The target is an alpha/beta hydrolase from Bacillota: MKLAILFPGIGYHTDKPLLYYSKKILKNMDYEIKEIHFKNLDFDLNKSKDEAYKQAKDQIEQIDLDMYDSILFISKSIGTYCAAKLAHEYKLTANIYFTPLDFTLEYLQQKDLVYSGTQDQWATFDKIEHYCIHHLIEFHSIVDGNHSLETGNIQTDIENLKQIMYRVETFIHSL

The starting binder is a 113-residue nanobody: QVQLQESGGGLVQAGGSLRLSCAASGNTSGIRSMGWYRQAPGKEREFVAAILSGGKIGYADSVKGRFTISRDNAKNTVYLQMNSLKPEDTAVYYCASEGGLYWGQGTQVTVSS

The site runs from a target helix bearing Glu129, Ile133, His134 and His135, through a loop containing Leu136, into a strand bearing Glu138 and Phe139. The binder initially gathers Phe47, Ala50 and Leu52 around target Ile133, while its Tyr37 lies against Leu136 and hydrogen-bonds to the backbone of His134. Numbering is sequential along each chain and follows no antibody scheme.

All structures and effects here come from comparing computer predictions of the interface, and none is measured. Each mutant is made from the best design so far, the incumbent, and judged against it.

## G58Q in CDR2

Predicted binding strength for the G58Q mutant is lower than for the starting design. Binder Gly58 only grazes target Ile133, and with glutamine there the nanobody cannot be placed reliably. There may be little room for a side chain beside the helix.

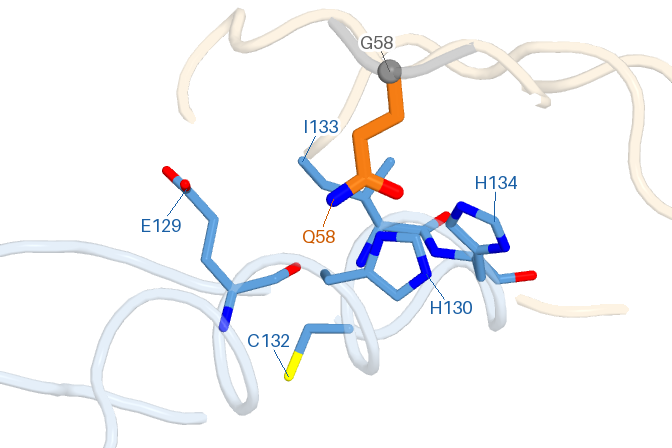
G58Q overlaid on the earlier pose, with the old residue gray, the new one orange and target residues, including Ile133 and His134, blue. Here and below, any dashes link polar atoms that lie close in one sampled model; the text follows the consensus of the predictions, so the two can differ.

## L52T in CDR2

The L52T mutant is expected to bind the target less well. Binder Leu52 spans target Ile133 and Leu136, whereas the threonine version has no dependable pose. A shorter, more polar side chain probably covers this hydrophobic pair poorly, and leucine stays.

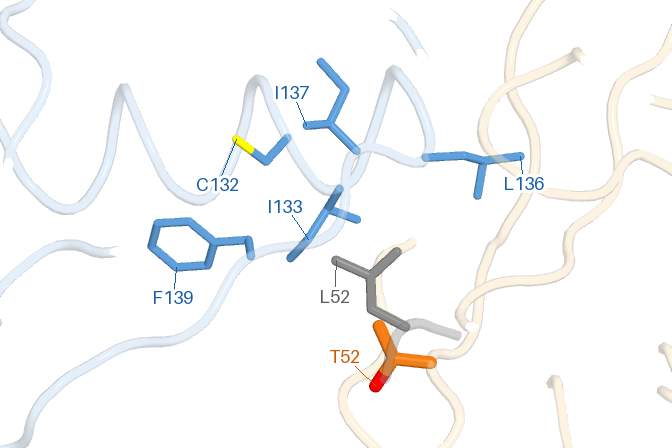
L52T overlaid on the earlier pose, near target Ile133 and Leu136.

## G35V in CDR1

Swapped into the incumbent, G35V impairs predicted binding. Binder Gly35 lies just within reach of target Leu136. Valine might seem a way to add contact, but the resulting complex is uncertain, perhaps because the branched side chain crowds its neighbors.

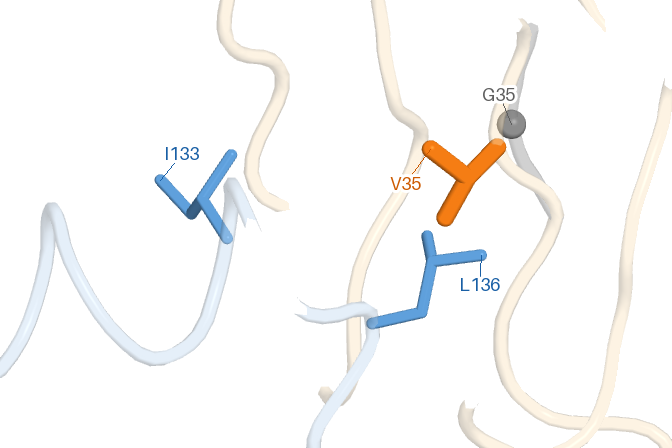
G35V overlaid on the earlier pose, beside target Ile133 and Leu136.

## G99A in CDR3

G99A gives a modelled complex that is probably looser than the incumbent's. Binder Gly99 forms a backbone-to-backbone hydrogen bond with target Leu136, and the alanine mutant has no well-defined placement. That bond may require a close approach or backbone shape that suits glycine. The starting design still stands.

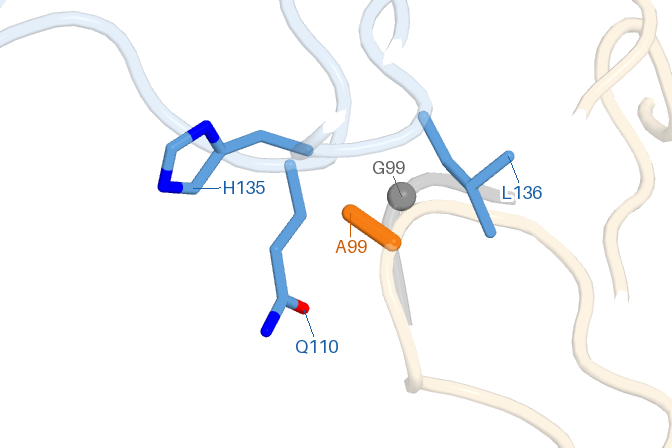
G99A beside target Gln110, His135 and Leu136.

## K56S in CDR2

For the binder carrying K56S, predicted association is strongly favored over the incumbent. Binder Lys56 forms a salt bridge with target Glu129 and a hydrogen bond with Ser141. Serine instead hydrogen-bonds to Glu129 and rests against both it and Ile133, while binder Leu52 gains contact with target Cys132. Closer packing apparently outweighs a salt bridge made by a long, flexible side chain. K56S is carried forward.

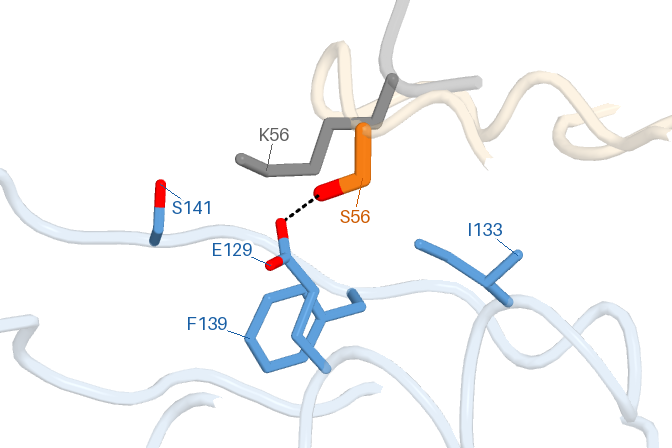
K56S among target Glu129, Ile133, Phe139 and Ser141.

## L52V with L101I

Computed binding strength for the mutant with L52V and L101I falls below the incumbent's. Binder Val52 keeps target Ile133 and Leu136 but loses Cys132. In CDR3, Ile101 retains leucine's contact with target Lys111 and adds Gln110. Shortening residue 52 is a plausible cost, consistent with L52T, although the two changes cannot be separated. Neither is kept.

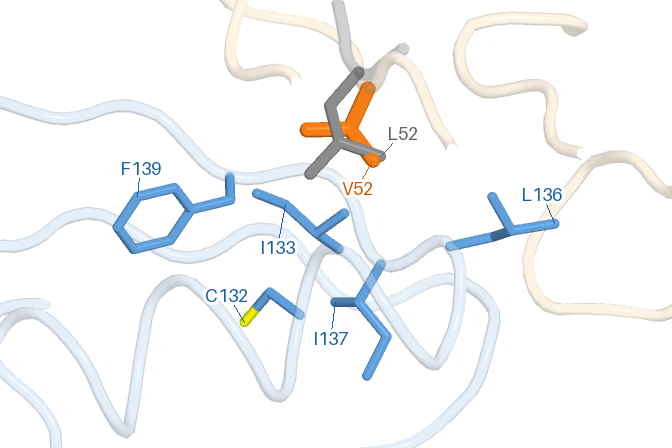
L52V near target Cys132, Ile133 and Leu136.

## G35M with L52V

The mutant combining G35M and L52V is predicted to bind far worse. It adds bulk near target Leu136 while trimming the binder leucine that reaches Cys132, and no trustworthy pose emerges. Crowding at position 35 would agree with G35V, but methionine is not tested alone.

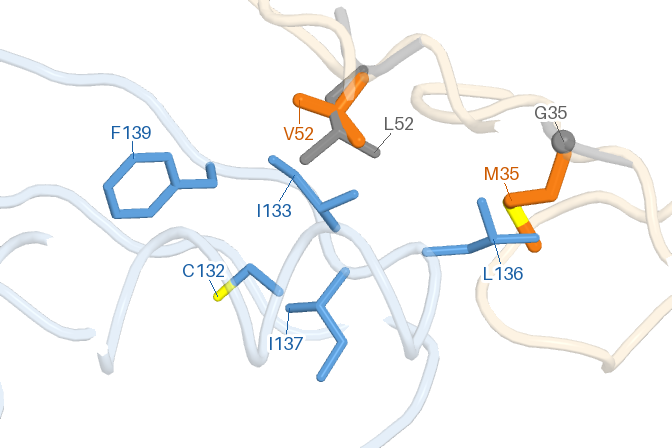
G35M and L52V overlaid on the earlier pose, near target Cys132, Ile133 and Leu136.

## R32K with L101N

Introduced together, R32K and L101N sharply weaken modelled binding. In the incumbent, Arg32 of CDR1 forms a salt bridge with target Glu138 despite the nearby positive charge of target Arg167, and binder Leu101 leans on target Lys111. The mutant's placement is unresolved. Lysine preserves charge but not arginine's hydrogen-bonding geometry, and asparagine removes hydrophobic surface, so either could contribute.

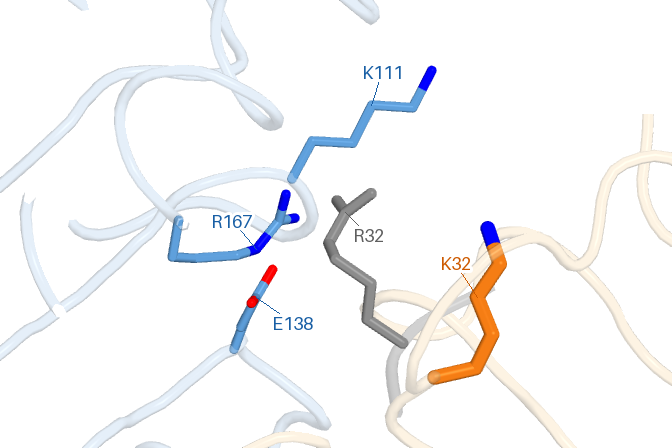
R32K with target Lys111, Glu138 and Arg167.

## S33T with E98Q

With S33T and E98Q, predicted binding is hard to distinguish from the incumbent's. In CDR1, Ser33 only skims target Leu136, Ile137 and Glu138, whereas threonine packs against them and hydrogen-bonds to the Leu136 backbone. Residue 98 of CDR3 remains marginal to the interface. The added contacts do not explain the level result, and neither change is adopted.

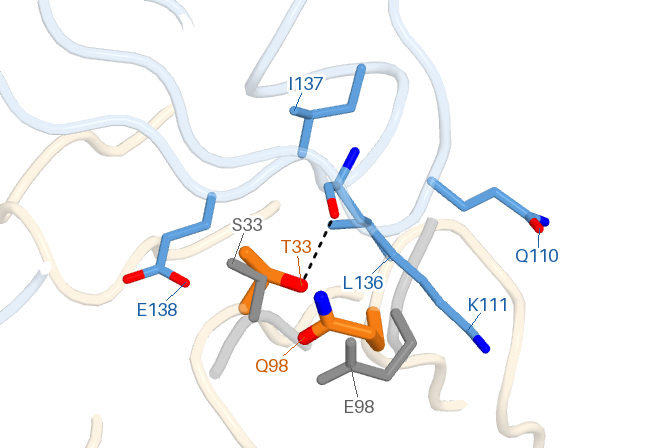
S33T and E98Q near target Gln110, Lys111, Leu136 and Glu138.

## G99F in CDR3

For the binder carrying G99F, computed association is strongly disfavored. The backbone of binder Gly99 now hydrogen-bonds to target Gln110 as well as Leu136, and phenylalanine leaves no credible pose. Since even alanine is unfavorable, this position seems to tolerate side chains poorly.

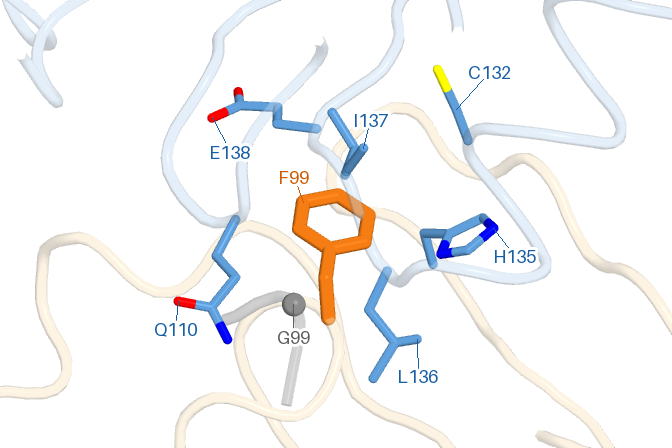
G99F overlaid on the earlier pose, near target Gln110, His135 and Leu136.

## S33N in CDR1

Predicted binding strength for the S33N mutant is higher than for the incumbent. Where the binder's serine makes only glancing contact, asparagine packs against target Leu136 and Glu138 and hydrogen-bonds to the Leu136 backbone. Threonine, paired with E98Q, also bonds there without a gain, so the amide's particular fit may matter more than the bond alone. S33N joins K56S.

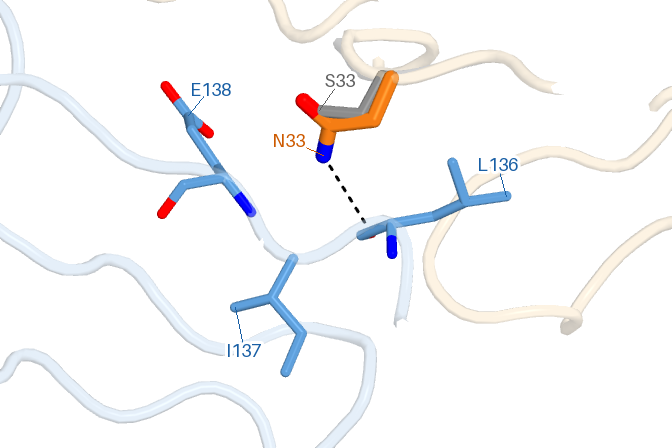
S33N beside target Leu136, Ile137 and Glu138.

## G100L with L101R

The mutant bearing G100L and L101R is expected to bind better. Binder Gly100 scarcely reaches target Leu136, but leucine covers both it and His135. Binder Arg101 turns a faint contact with target Gln110 into packing, though it brings like charge near Lys111, and binder Arg32 gains contact with target Arg167. Burial of Leu100 is a plausible source of the gain, but is not isolated. Both changes are kept.

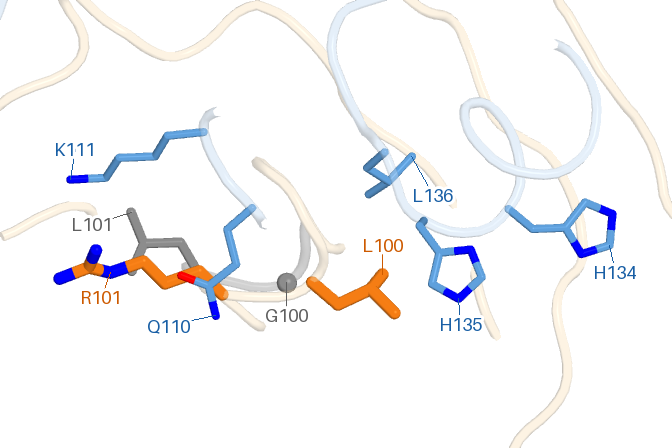
G100L and L101R with target Gln110, Lys111, His135 and Leu136.

## S97W in CDR3

Placed in the incumbent, S97W severely impairs predicted binding. Like the binder's serine, tryptophan hardly meets target Leu136, so its bulk adds little interface. Meanwhile binder Arg32 loses its packing and salt bridge with target Glu138, suggesting that the large ring disturbs the neighboring loop. Serine stays.

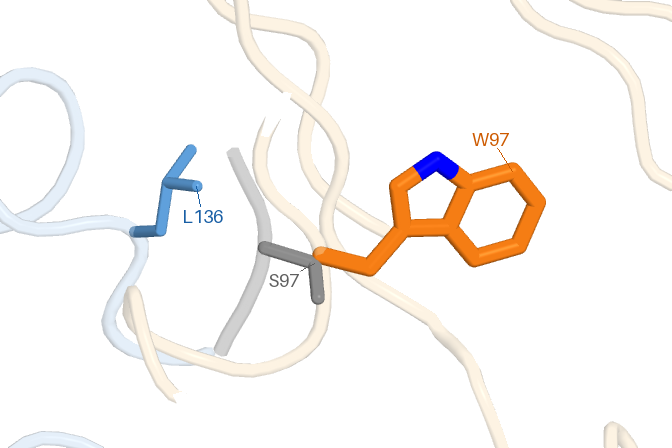
S97W near target Leu136.

## S53G with S56I

S53G and S56I together give a modelled complex that is probably tighter than the incumbent's. In CDR2, Gly53 gives up serine's hydrogen bond to target Glu138. Ile56 loses the bond to target Glu129, keeps Ile133 and reaches Phe139. Binder Leu52 also leaves target Cys132, and binder Arg101 no longer sits close to target Lys111. Hydrophobic packing may more than repay the lost bonds, although neither change can be credited alone. Both are carried forward.

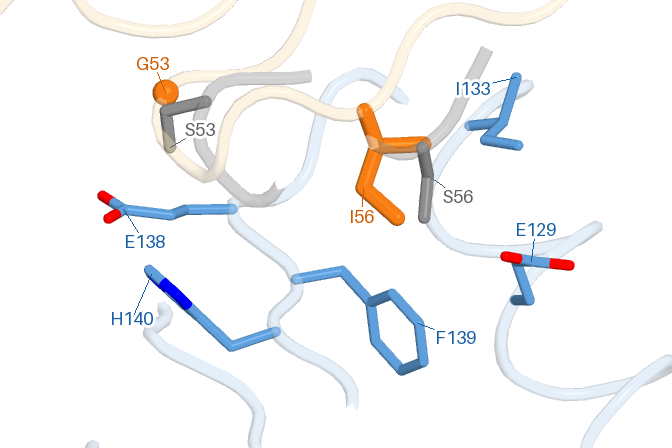
S53G and S56I among target Glu129, Ile133, Glu138 and Phe139.

## G54L in CDR2

For the binder carrying G54L, predicted association is disfavored relative to the incumbent. Binder Gly54 brushes the target strand from Glu138 to His140. Leucine packs against His140, and binder Asn33 regains a hydrogen bond to the target Leu136 backbone that the incumbent lacks. These contacts do not account for the loss; the loop may need glycine's conformational freedom.

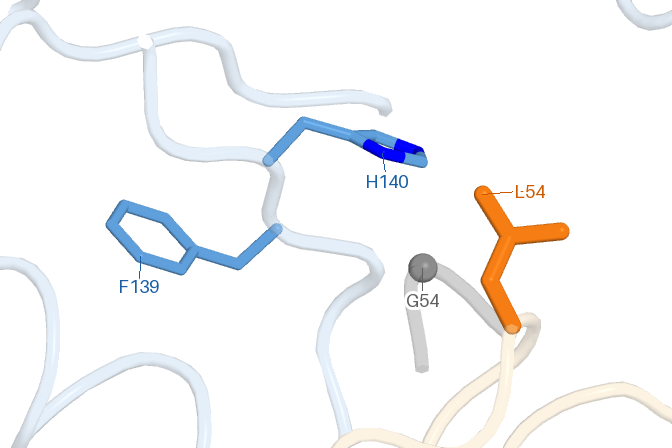
G54L beside target Phe139 and His140.

## The resulting binder

The best design carries S33N, S53G, S56I (originally lysine), G100L and L101R, and is predicted, with a confident interface, to bind far better than the start: QVQLQESGGGLVQAGGSLRLSCAASGNTSGIRNMGWYRQAPGKEREFVAAILGGGIIGYADSVKGRFTISRDNAKNTVYLQMNSLKPEDTAVYYCASEGLRYWGQGTQVTVSS

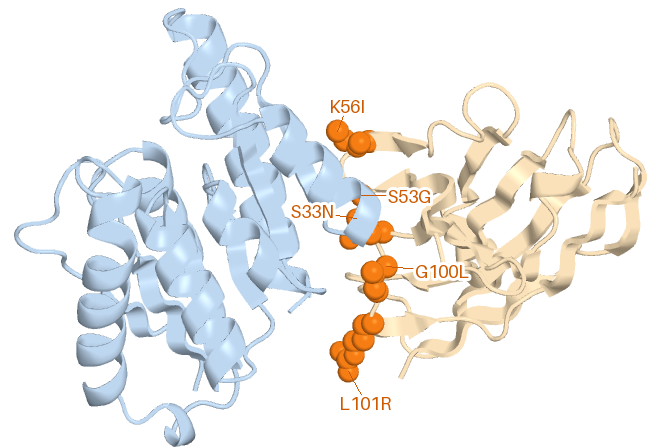
The whole final complex, with the target pale blue, the binder pale orange and side chains that differ from the start as orange spheres.

The predictions favor a binder that covers target Ile133 and Leu136 with nonpolar surface. Binder Tyr37, Phe47, Ala50 and Leu52 form this core, with Ile56 extending it to target Phe139 and Leu100 to target His135. At binder position 56, packing appears more useful than a salt bridge.

Polar contacts surround that core. Binder Tyr37 and Gly99 hydrogen-bond to the target backbone from His134 to Leu136, and Arg32 pairs with target Glu138. Asparagine is preferred at binder position 33, and Arg101 is accommodated against target Gln110.

The predictions disfavor shortening binder Leu52, placing tryptophan at 97, combining Lys32 with Asn101, and every tested replacement of the glycines at 35, 54, 58 and 99. Added bulk appears to help where it extends the hydrophobic patch while leaving those small residues in place.